# Side-chain changes in a nanobody against a bacterial nucleotidyltransferase

A binder at this site on a bacterial nucleotidyltransferase must cover nonpolar side chains interspersed with amides and charged groups, across a helix, a neighboring strand and nearby loops. Burying the nonpolar surface is favorable, but polar groups stripped of water need new partners.

Target sequence: MFKAEKQILKKIIGKLKKALGNGLIAVVAFGSRVRGDFTGESDFDVLIVVRERNADILNKIINIFQEFELKTNIPFSPIVKSMKTFEKEKAYQTGFFRNIESEGVPNNSCFHIRT

Starting nanobody: EVQLVESGGGLVQPGGSLTLSCAASGFTSSGYLLAWYRQAPGKKRELVAGITTKGKAYYMDSVKGRFTISRDNAKNSVYLQMNSLRAEDTAVYYCAAMVYRIVPPGRYLRYWGQGTLVTVSS

In silico complex, binder last:
Amino acid sequence: MFKAEKQILKKIIGKLKKALGNGLIAVVAFGSRVRGDFTGESDFDVLIVVRERNADILNKIINIFQEFELKTNIPFSPIVKSMKTFEKEKAYQTGFFRNIESEGVPNNSCFHIRT
Amino acid sequence: EVQLVESGGGLVQPGGSLTLSCAASGFTSSGYLLAWYRQAPGKKRELVAGITTKGKAYYMDSVKGRFTISRDNAKNSVYLQMNSLRAEDTAVYYCAAMVYRIVPPGRYLRYWGQGTLVTVSS
């Protein structure tokens, strides 16, 4: 993940914290851009874990990512999971959870994926 | 199936105006980003303007003050009003939609129209 992309993600996290408050649990970059085996056209995969996943929360997250995609021309791919769903993924050791655990880069200011 | 149909391209003199239209169909979600891109011969496709579901507009620097993007959510349509056209605005213009799909994998899917040619020439 390039230094400029890290700075952009930090700005996105700031907006998410402001919009969601305590409802934001974790933000984790993952996928090919984190592994370093990406092309310039690869999506920027970002896991967002929230306390409750409803239409209002999704719209807030989607609008923030839309604005940053337009500003930066980075093809973001936000994946939004509730804490409940993420805990099930962890409990069942799903392929998605194993990928997040092995390669995920949590935001470094406020949140960590629990192991 | 998502379909995007552009219209309004054509030949115009420098300083002239055109309005591009894009009708989008096949969406079941209200949360989608609409945008205009363009590609001139020998150049990369570039974002011209985009508009969020809530109507916030973004423009590339070279078109600010000359182009206006708008959307009509009731018609699932996006428009690009192009004023004070210059020779360097000559390109194929593409409508694009970015749609968040909840399942699977819960990410944006990107759809493109076939393009409409805008030629600015005396």
């Amino acid at each position: 993940m390039f230094k400029a992309e890290k700075q952009i993600l930090k700005k996105i996290i700031g907006k998410l914290k402001k919009a969601l408050g305590n409802g934001l649990i974790a933000v984790v970059a993952f996928g090919s851009r984190v592994r370093g085996d990406f092309t310039g056209e690869s999506d920027f995969d970002v896991l967002i874990v929230v306390r409750e996943r409803n239409a209002d929360i999704l719209n807030k997250i989607i609008n923030i990512f839309q604005e940053f995609e337009l500003k930066t021309n980075i093809p973001f791919s936000p994946i939004v999971k509730s804490m409940k769903t993420f805990e099930k993924e962890k409990a069942y050791q799903t392929g998605f959870f194993r990928n997040i655990e092995s390669e995920g880069v949590p935001n470094n200011s406020c949140f960590h994926i629990r192991t | 199936e998502v379909q995007l149909v552009e219209s309004g391209g054509g030949l115009v003199q420098p300083g002239g105006s055109l309005t591009l239209s894009c009708a989008a169909s096949g969406f079941t979600s209200s949360g989608y980003l609409l945008a205009w891109y363009r590609q001139a011969p020998g150049k990369k496709r570039e974002l011209v303007a985009g508009i969020t579901t809530k109507g916030k507009a973004y423009y590339m620097d070279s078109v600010k003050g000359r182009f206006t993007i708008s959307r009509d959510n009731a018609k699932n349509s996006v428009y690009l009003q192009m004023n004070s056209l210059r020779a360097e605005d000559t390109a194929v213009y593409y409508c694009a939609a970015m749609v968040y799909r909840i399942v699977p994998p819960g990410r944006y899917l990107r759809y493109w129209g076939q393009g409409t040619l805008v030629t600015v020439s005396s």

All structures and effects on binding described here are computed predictions, and none is a laboratory measurement. Residues are numbered sequentially along each chain, and each mutant is made from, and compared with, the best design so far.

## G31N and M98H

Combining G31N with M98H is predicted to be strongly beneficial. In CDR1, Gly31 only grazes target Gln66, whereas Asn31 hydrogen-bonds to target Asn59 and rests against Ile62. In CDR3, His98 replaces methionine's marginal contact with target Glu69 by a hydrogen bond. Binder Thr53 also gains hydrogen bonds to target Gln66. Better pairing of polar groups plausibly explains the gain, and both changes are carried forward.

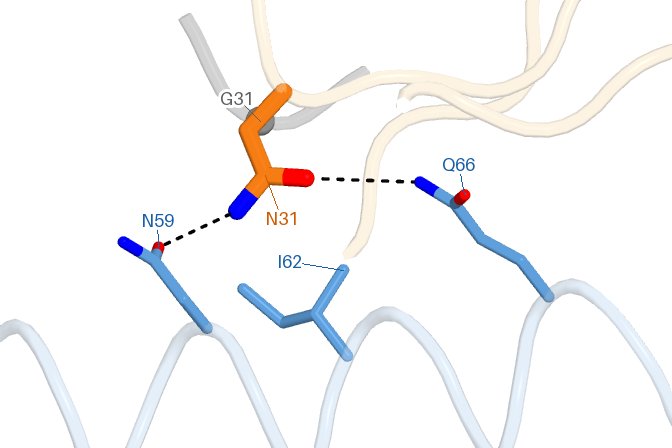
G31N beside target Asn59, Ile62 and Gln66, with the old side chain in gray, the new one in orange and target residues in blue. Throughout, dashed lines are the polar contacts of just the one model drawn; the text counts only contacts that most of the models share.

## K54E and H98M

The K54E, H98M mutant is predicted to be deleterious. In CDR2, Glu54 keeps lysine's contact with target Asn63 and adds a hydrogen bond to it. Restoring Met98, however, removes the hydrogen bond to target Glu69, which seems the likelier cost. The pair is not kept.

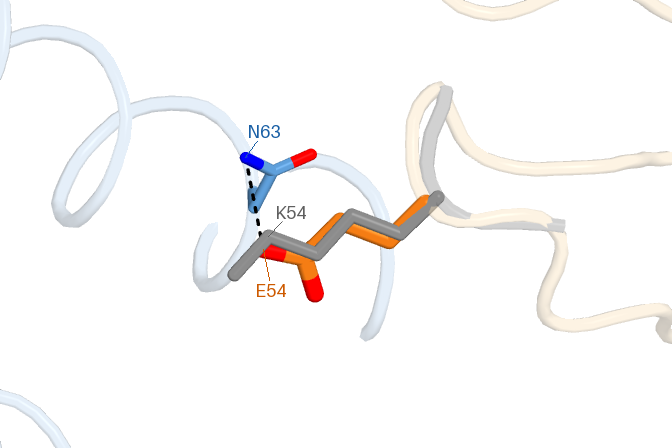
K54E beside target Asn63.

## Y58R and I102L

A strongly deleterious effect is predicted for Y58R with I102L. Arg58 in CDR2 loses tyrosine's hydrogen bond to target Glu67 and its contact with Lys71. The pose shifts, and CDR3 residue 102 gives up its backbone hydrogen bonds to target Arg53 and Val80 and trades contact with target Ile62 for Asn54. Either change could drive the shift, and the mutant is set aside.

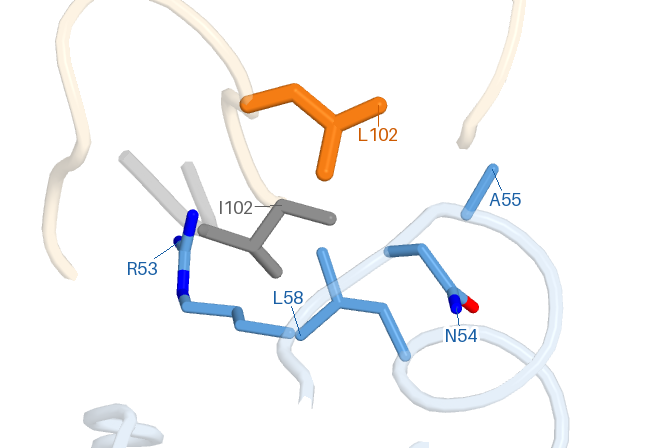
I102L near target Arg53, Asn54, Ala55 and Leu58, with the old binder laid onto the new pose.

## Y58N and G106D

Together, Y58N and G106D are predicted to be roughly neutral. Asn58 loses contact with target Glu67 and Lys71 but stays against Leu70 and hydrogen-bonds to its backbone. In CDR3, Asp106 forms a salt bridge with target Arg53, where glycine only brushes Ile79. Gains and losses may cancel, and the best design so far is unchanged.

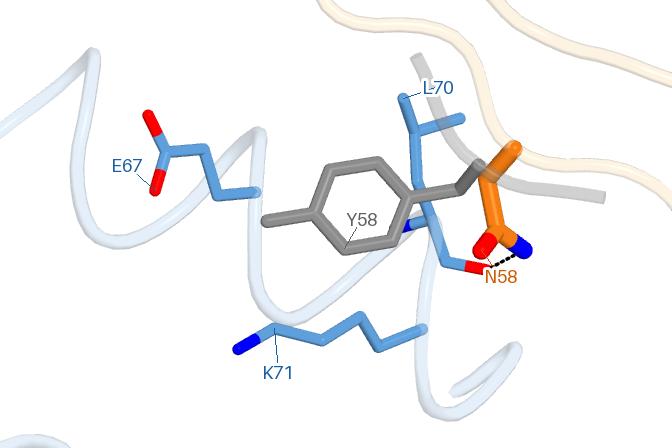
Y58N beside target Glu67, Leu70 and Lys71.

## K54E and Y108A

Pairing K54E with Y108A is predicted to be beneficial. Glu54 remains against target Asn63 and adds a hydrogen bond through its own backbone. In CDR3, Ala108 gives up tyrosine's packing and hydrogen bond with target Glu69, so the contacts do not readily explain the gain. A smaller residue may leave neighboring side chains more room. Both changes are carried forward.

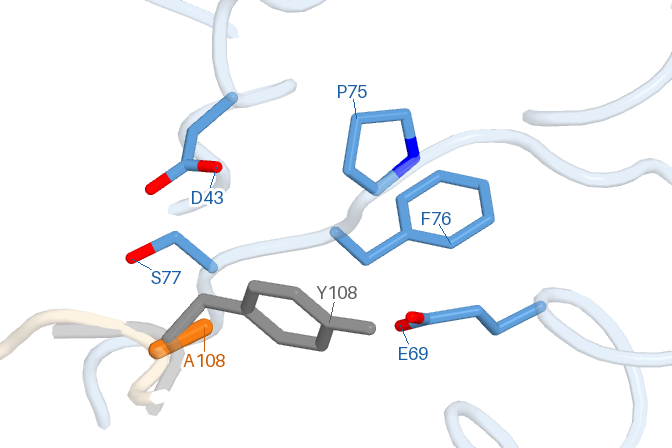
Y108A near target Asp43, Glu69, Pro75, Phe76 and Ser77.

## Y100R and R110N

The mutant carrying Y100R and R110N, both in CDR3, is predicted to be strongly deleterious. Tyr100 lies against target Ile62, Phe65, Gln66, Glu69 and Pro78; arginine forms a salt bridge with Glu69 and reaches Pro75 but abandons most of that surface. Asn110 has no steady contact, whereas Arg110 pairs with target Asp43 and Glu69. Lost ring packing and lost charge pairing could both contribute, and neither change is kept.

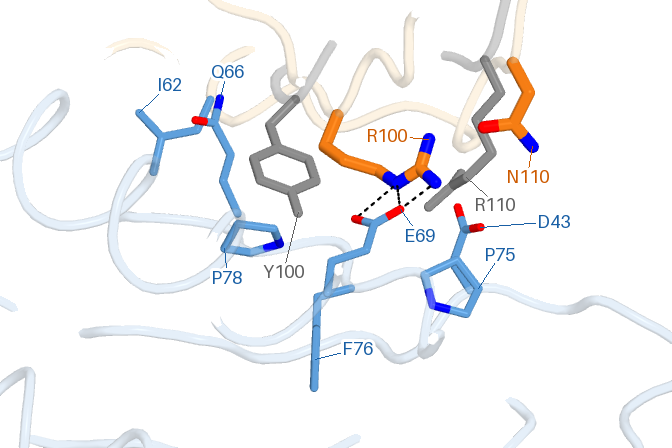
Y100R and R110N among target residues including Asp43, Ile62, Glu69 and Pro78.

## L33K and G50I

L33K with G50I is predicted to be strongly deleterious and is dropped. No reliable pose emerges, so the new contacts are unknown. Beforehand, Leu33 in CDR1 sits against target Gln66, Glu69 and Leu70, and Gly50 in CDR2 just reaches Leu70. A buried charge or added bulk could disrupt this fit.

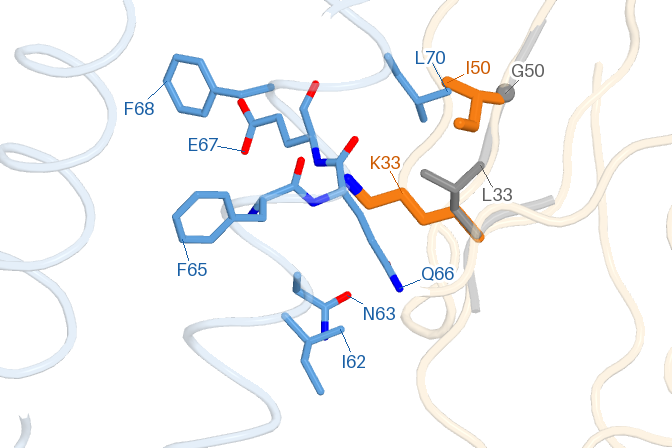
L33K and G50I laid onto the earlier design's pose, near target residues including Phe65, Gln66, Glu67 and Leu70.

## Y32T and L33F

The CDR1 changes Y32T and L33F are predicted to be strongly deleterious. Their own contacts hardly explain this: residue 32 still skims target Gln66, and Phe33 meets the same residues as leucine. Binder Tyr100 does lose contact with target Ile62, perhaps because the changes disturb the neighboring loop. The pair is discarded.

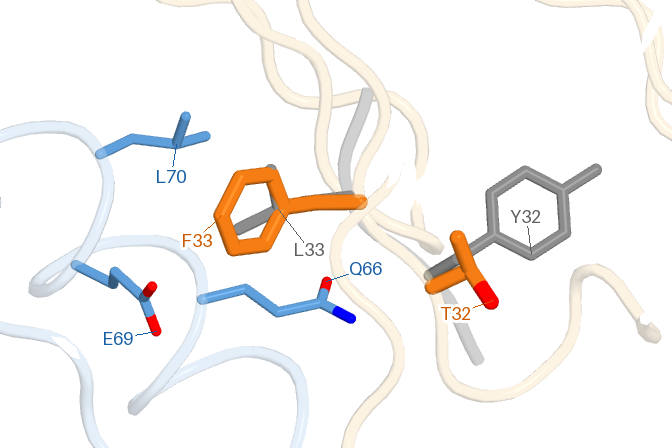
L33F and Y32T beside target Gln66, Glu69 and Leu70.

## K56H and R110N

For K56H with R110N, the prediction is strongly deleterious. His56 in CDR2 escapes the like charge of target Lys15 but loses lysine's salt bridge to Glu67. Asn110 again forfeits salt bridges to target Asp43 and Glu69 and a hydrogen bond to the Phe76 backbone. The target's acidic groups appear to favor cationic partners, and both original residues stay.

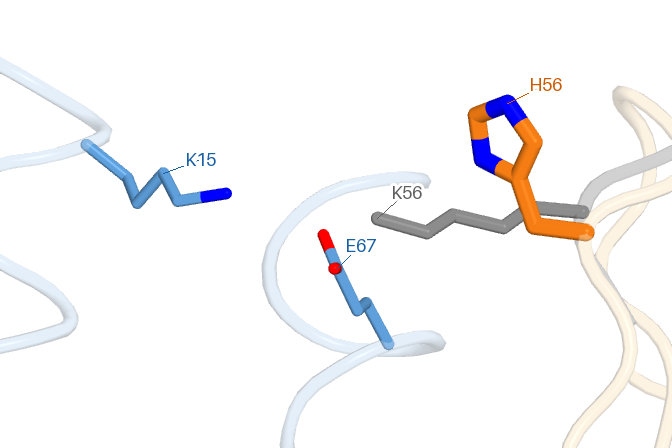
K56H beside target Lys15 and Glu67.

## Y100I and G106I

Introducing Y100I and G106I is predicted to be strongly deleterious. Ile100 still touches target Phe65, Gln66 and Pro78, but loses Ile62, Glu69 and tyrosine's hydrogen bonds. Ile106 gains packing against target Ile79. Isoleucine may have too little reach at position 100, or restrict the loop where it replaces glycine. Neither change is retained.

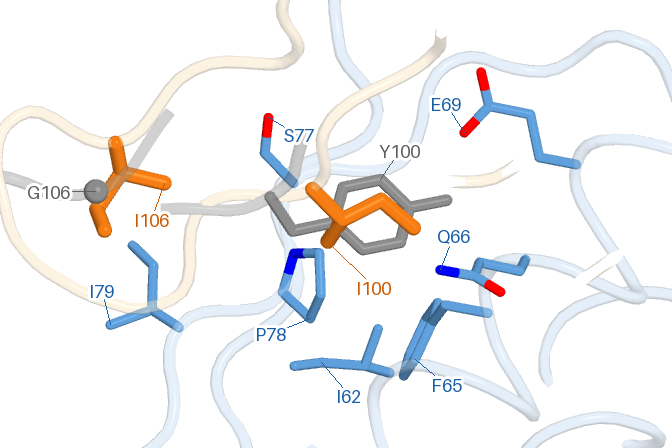
Y100I and G106I among target residues including Ile62, Phe65, Glu69, Pro78 and Ile79.

## K56D and Y58L

The K56D, Y58L mutant is predicted to be strongly deleterious, and its placement on the target is uncertain. In the earlier pose, aspartate would put a negative charge where Lys56 pairs with target Glu67, and leucine would replace the ring covering target Leu70 and Lys71. Repulsion is a plausible contributor. The mutant is set aside.

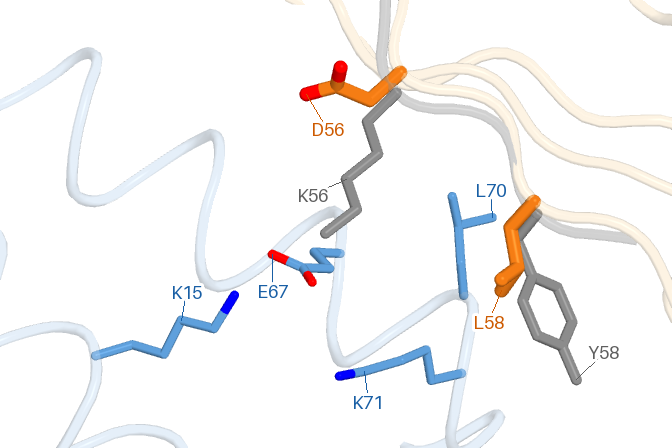
Y58L and K56D with target Lys15, Glu67, Leu70 and Lys71.

## I51F and T53N

In CDR2, I51F and T53N are jointly predicted to be strongly deleterious. Asn53 keeps its backbone hydrogen bond to target Gln66 but lacks the one made by threonine's side chain. Residue 51 scarcely meets target Leu70 in either form, so phenylalanine may act through the nanobody's own packing. Nearby, binder Thr52 loses contact with target Glu67. Both changes are dropped.

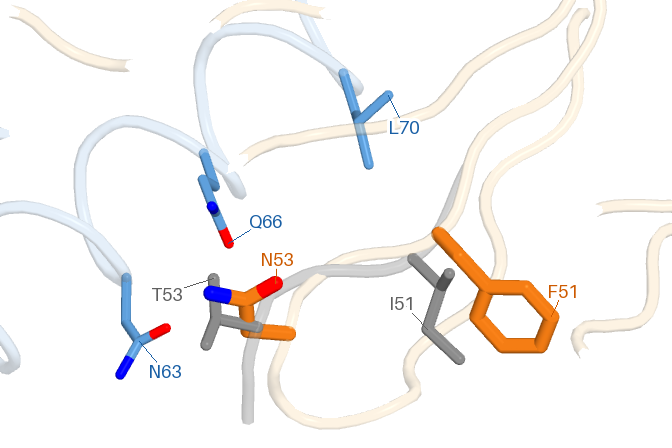
T53N and I51F near target Asn63, Gln66 and Leu70.

## G50Y and E54G

A strongly deleterious outcome is predicted for G50Y with E54G, and no dependable pose is obtained. Gly54 removes a side chain that lies against target Asn63, while Tyr50 adds a ring near target Leu70. As with Ile50, crowding is a reasonable but unisolated explanation. The best design so far stands.

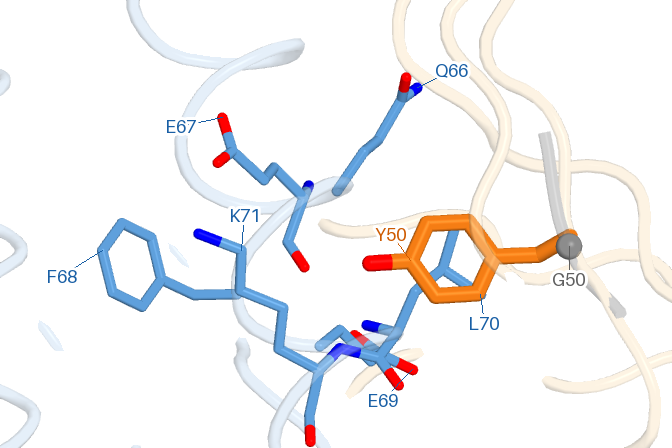
G50Y laid onto the earlier design's pose, beside target residues Gln66 through Lys71.

## Y100W and I102L

The combination of Y100W and I102L is predicted to be beneficial. Trp100 preserves tyrosine's packing partners and exchanges hydrogen bonds with target Phe65 and Glu69 for one to the Phe76 backbone. Leu102 keeps the backbone pairing with target Val80, adds a backbone hydrogen bond to Arg53, and extends its packing from target Leu58 and Ile62 to Ile61, Pro78 and Val80. Binder Asn31 also gains hydrogen bonds to target Asn63 and Gln66.

Fuller coverage of the nonpolar surface between helix and strand probably helps. The result also suggests that the earlier loss with I102L depended on its context, including Y58R. Both changes are carried forward.

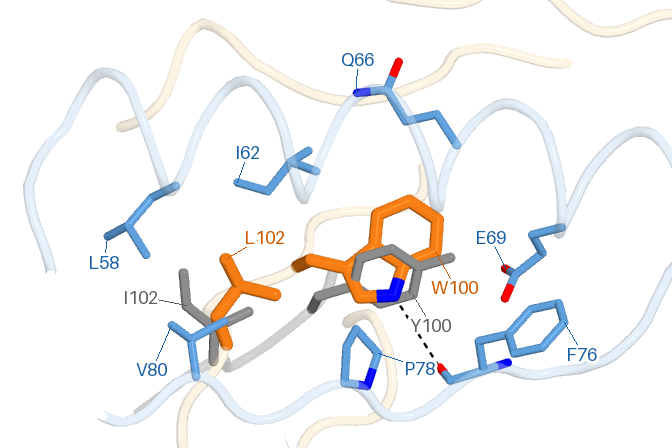
Y100W and I102L among target Leu58, Ile62, Gln66, Glu69, Phe76, Pro78 and Val80.

## Y32Q and W100T

Y32Q with W100T is predicted to be deleterious. Of tryptophan's partners, Thr100 retains only target Pro78, and binder Asn31 loses its hydrogen bonds to the target. Gln32, like tyrosine, only brushes target Gln66, so removal of the large ring is the more evident cost. The pair is not kept.

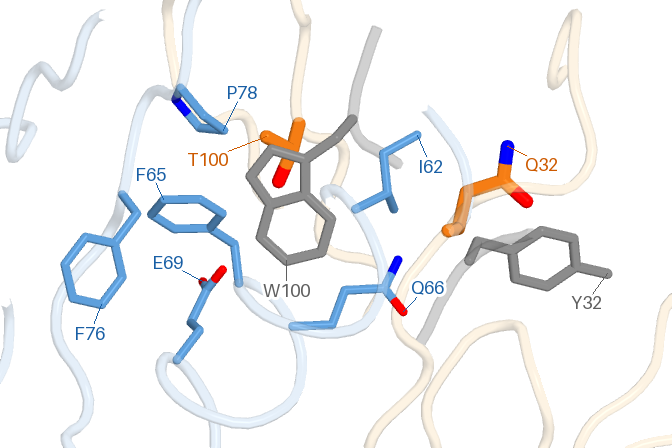
W100T and Y32Q near target Ile62, Phe65, Gln66, Glu69, Phe76 and Pro78.

## I51L and R107L

The prediction for I51L with R107L is strongly deleterious. Arg107 in CDR3 forms a salt bridge with target Asp43, hydrogen-bonds with Glu41 and Ser77, and lies against Pro75; leucine makes no lasting contact. Residue 51 remains peripheral. Binder Arg110 picks up target Asp43, apparently without making up the loss, and the mutant is discarded.

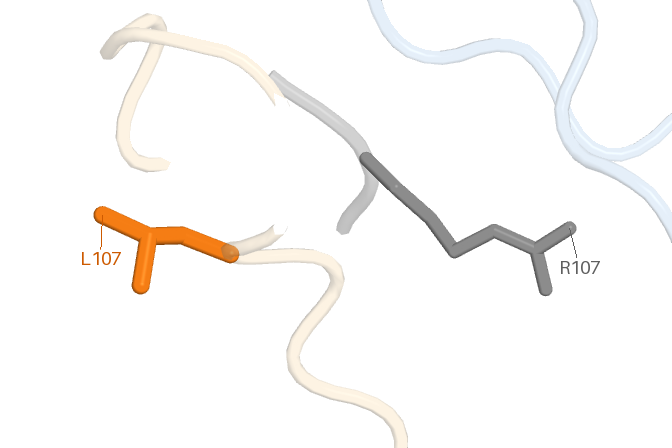
R107L with the old binder laid onto the new pose and no target residue close enough to be drawn.

## I51D and R110H

Together, I51D and R110H are predicted to be strongly deleterious, leaving the pose unresolved. Histidine is shorter than arginine and mostly uncharged, so it is unlikely to maintain the salt bridge to target Glu69. Asp51 may also unsettle the nanobody by placing charge at a normally inward-facing position. Neither change is adopted.

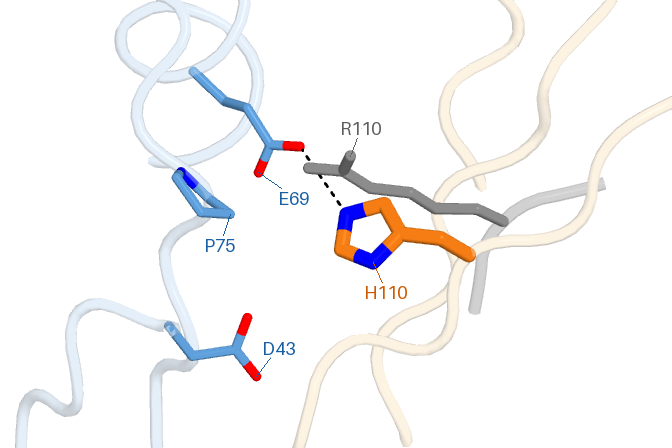
R110H with target Asp43, Glu69 and Pro75.

## Y58F and R107Y

The Y58F, R107Y mutant is predicted to be deleterious. Phe58 retains the ring contacts but lacks the hydroxyl that bonds to target Glu67. Tyr107 only grazes target Ser77, losing arginine's contacts with Glu41, Asp43 and Pro75, although binder Arg110 takes over the latter two. Either polar loss could matter, and the mutant is not kept.

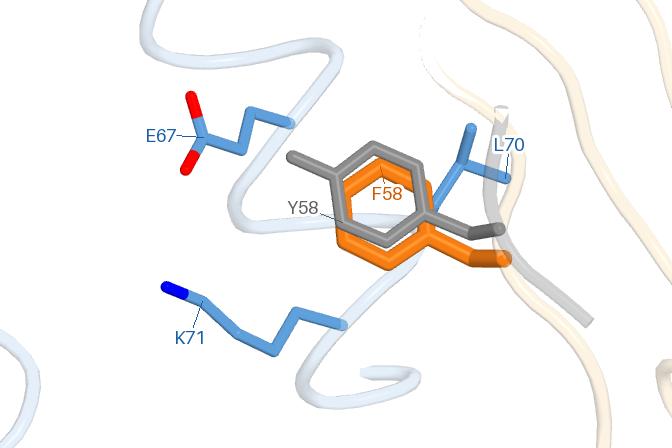
Y58F beside target Glu67, Leu70 and Lys71.

## The design with G31N, K54E, M98H, Y100W, I102L and Y108A

The best design overall combines these changes. Relative to the start, the set is predicted to be strongly beneficial, and the interface is modelled with confidence.

Final nanobody: EVQLVESGGGLVQPGGSLTLSCAASGFTSSNYLLAWYRQAPGKKRELVAGITTEGKAYYMDSVKGRFTISRDNAKNSVYLQMNSLRAEDTAVYYCAAHVWRLVPPGRALRYWGQGTLVTVSS

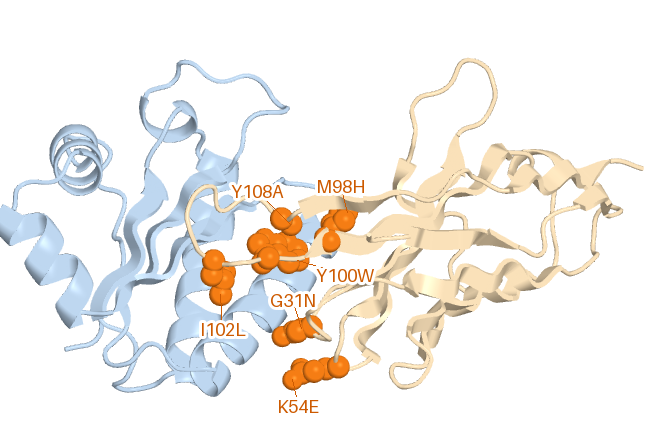
The final complex, with the target in pale blue, the binder in pale orange and side chains that differ from the start as orange spheres.

## What the predictions favor

Because every mutant carries two changes, preferences at single positions are inferences. Between the target's helix and strand, the predictions favor a large aromatic residue at binder position 100 and an aliphatic one at 102, best represented by Trp100 with Leu102. These cover target Ile62, Phe65 and Pro78 and hydrogen-bond to the strand's backbone. Binder Leu33, framework Leu47 and Tyr58 cover target Leu70, although Asn58 is tolerated alongside Asp106.

Around this center, the predictions favor cations and hydrogen-bond donors facing the target's acids: binder Lys56 for Glu67, Arg107 for Asp43, and His98 and Arg110 for Glu69. The polar binder residues Asn31, Thr53 and Glu54 pair with the helix's amide side chains, and a small residue suffices at position 108.

The predictions disfavor mutants that remove the positive charge at binder positions 56, 107 or 110, or the ring at 100. They also argue against adding bulk at Gly50, placing charge or a ring at Leu33, and replacing Ile51, even though Gly50 and Ile51 make little direct contact with the target.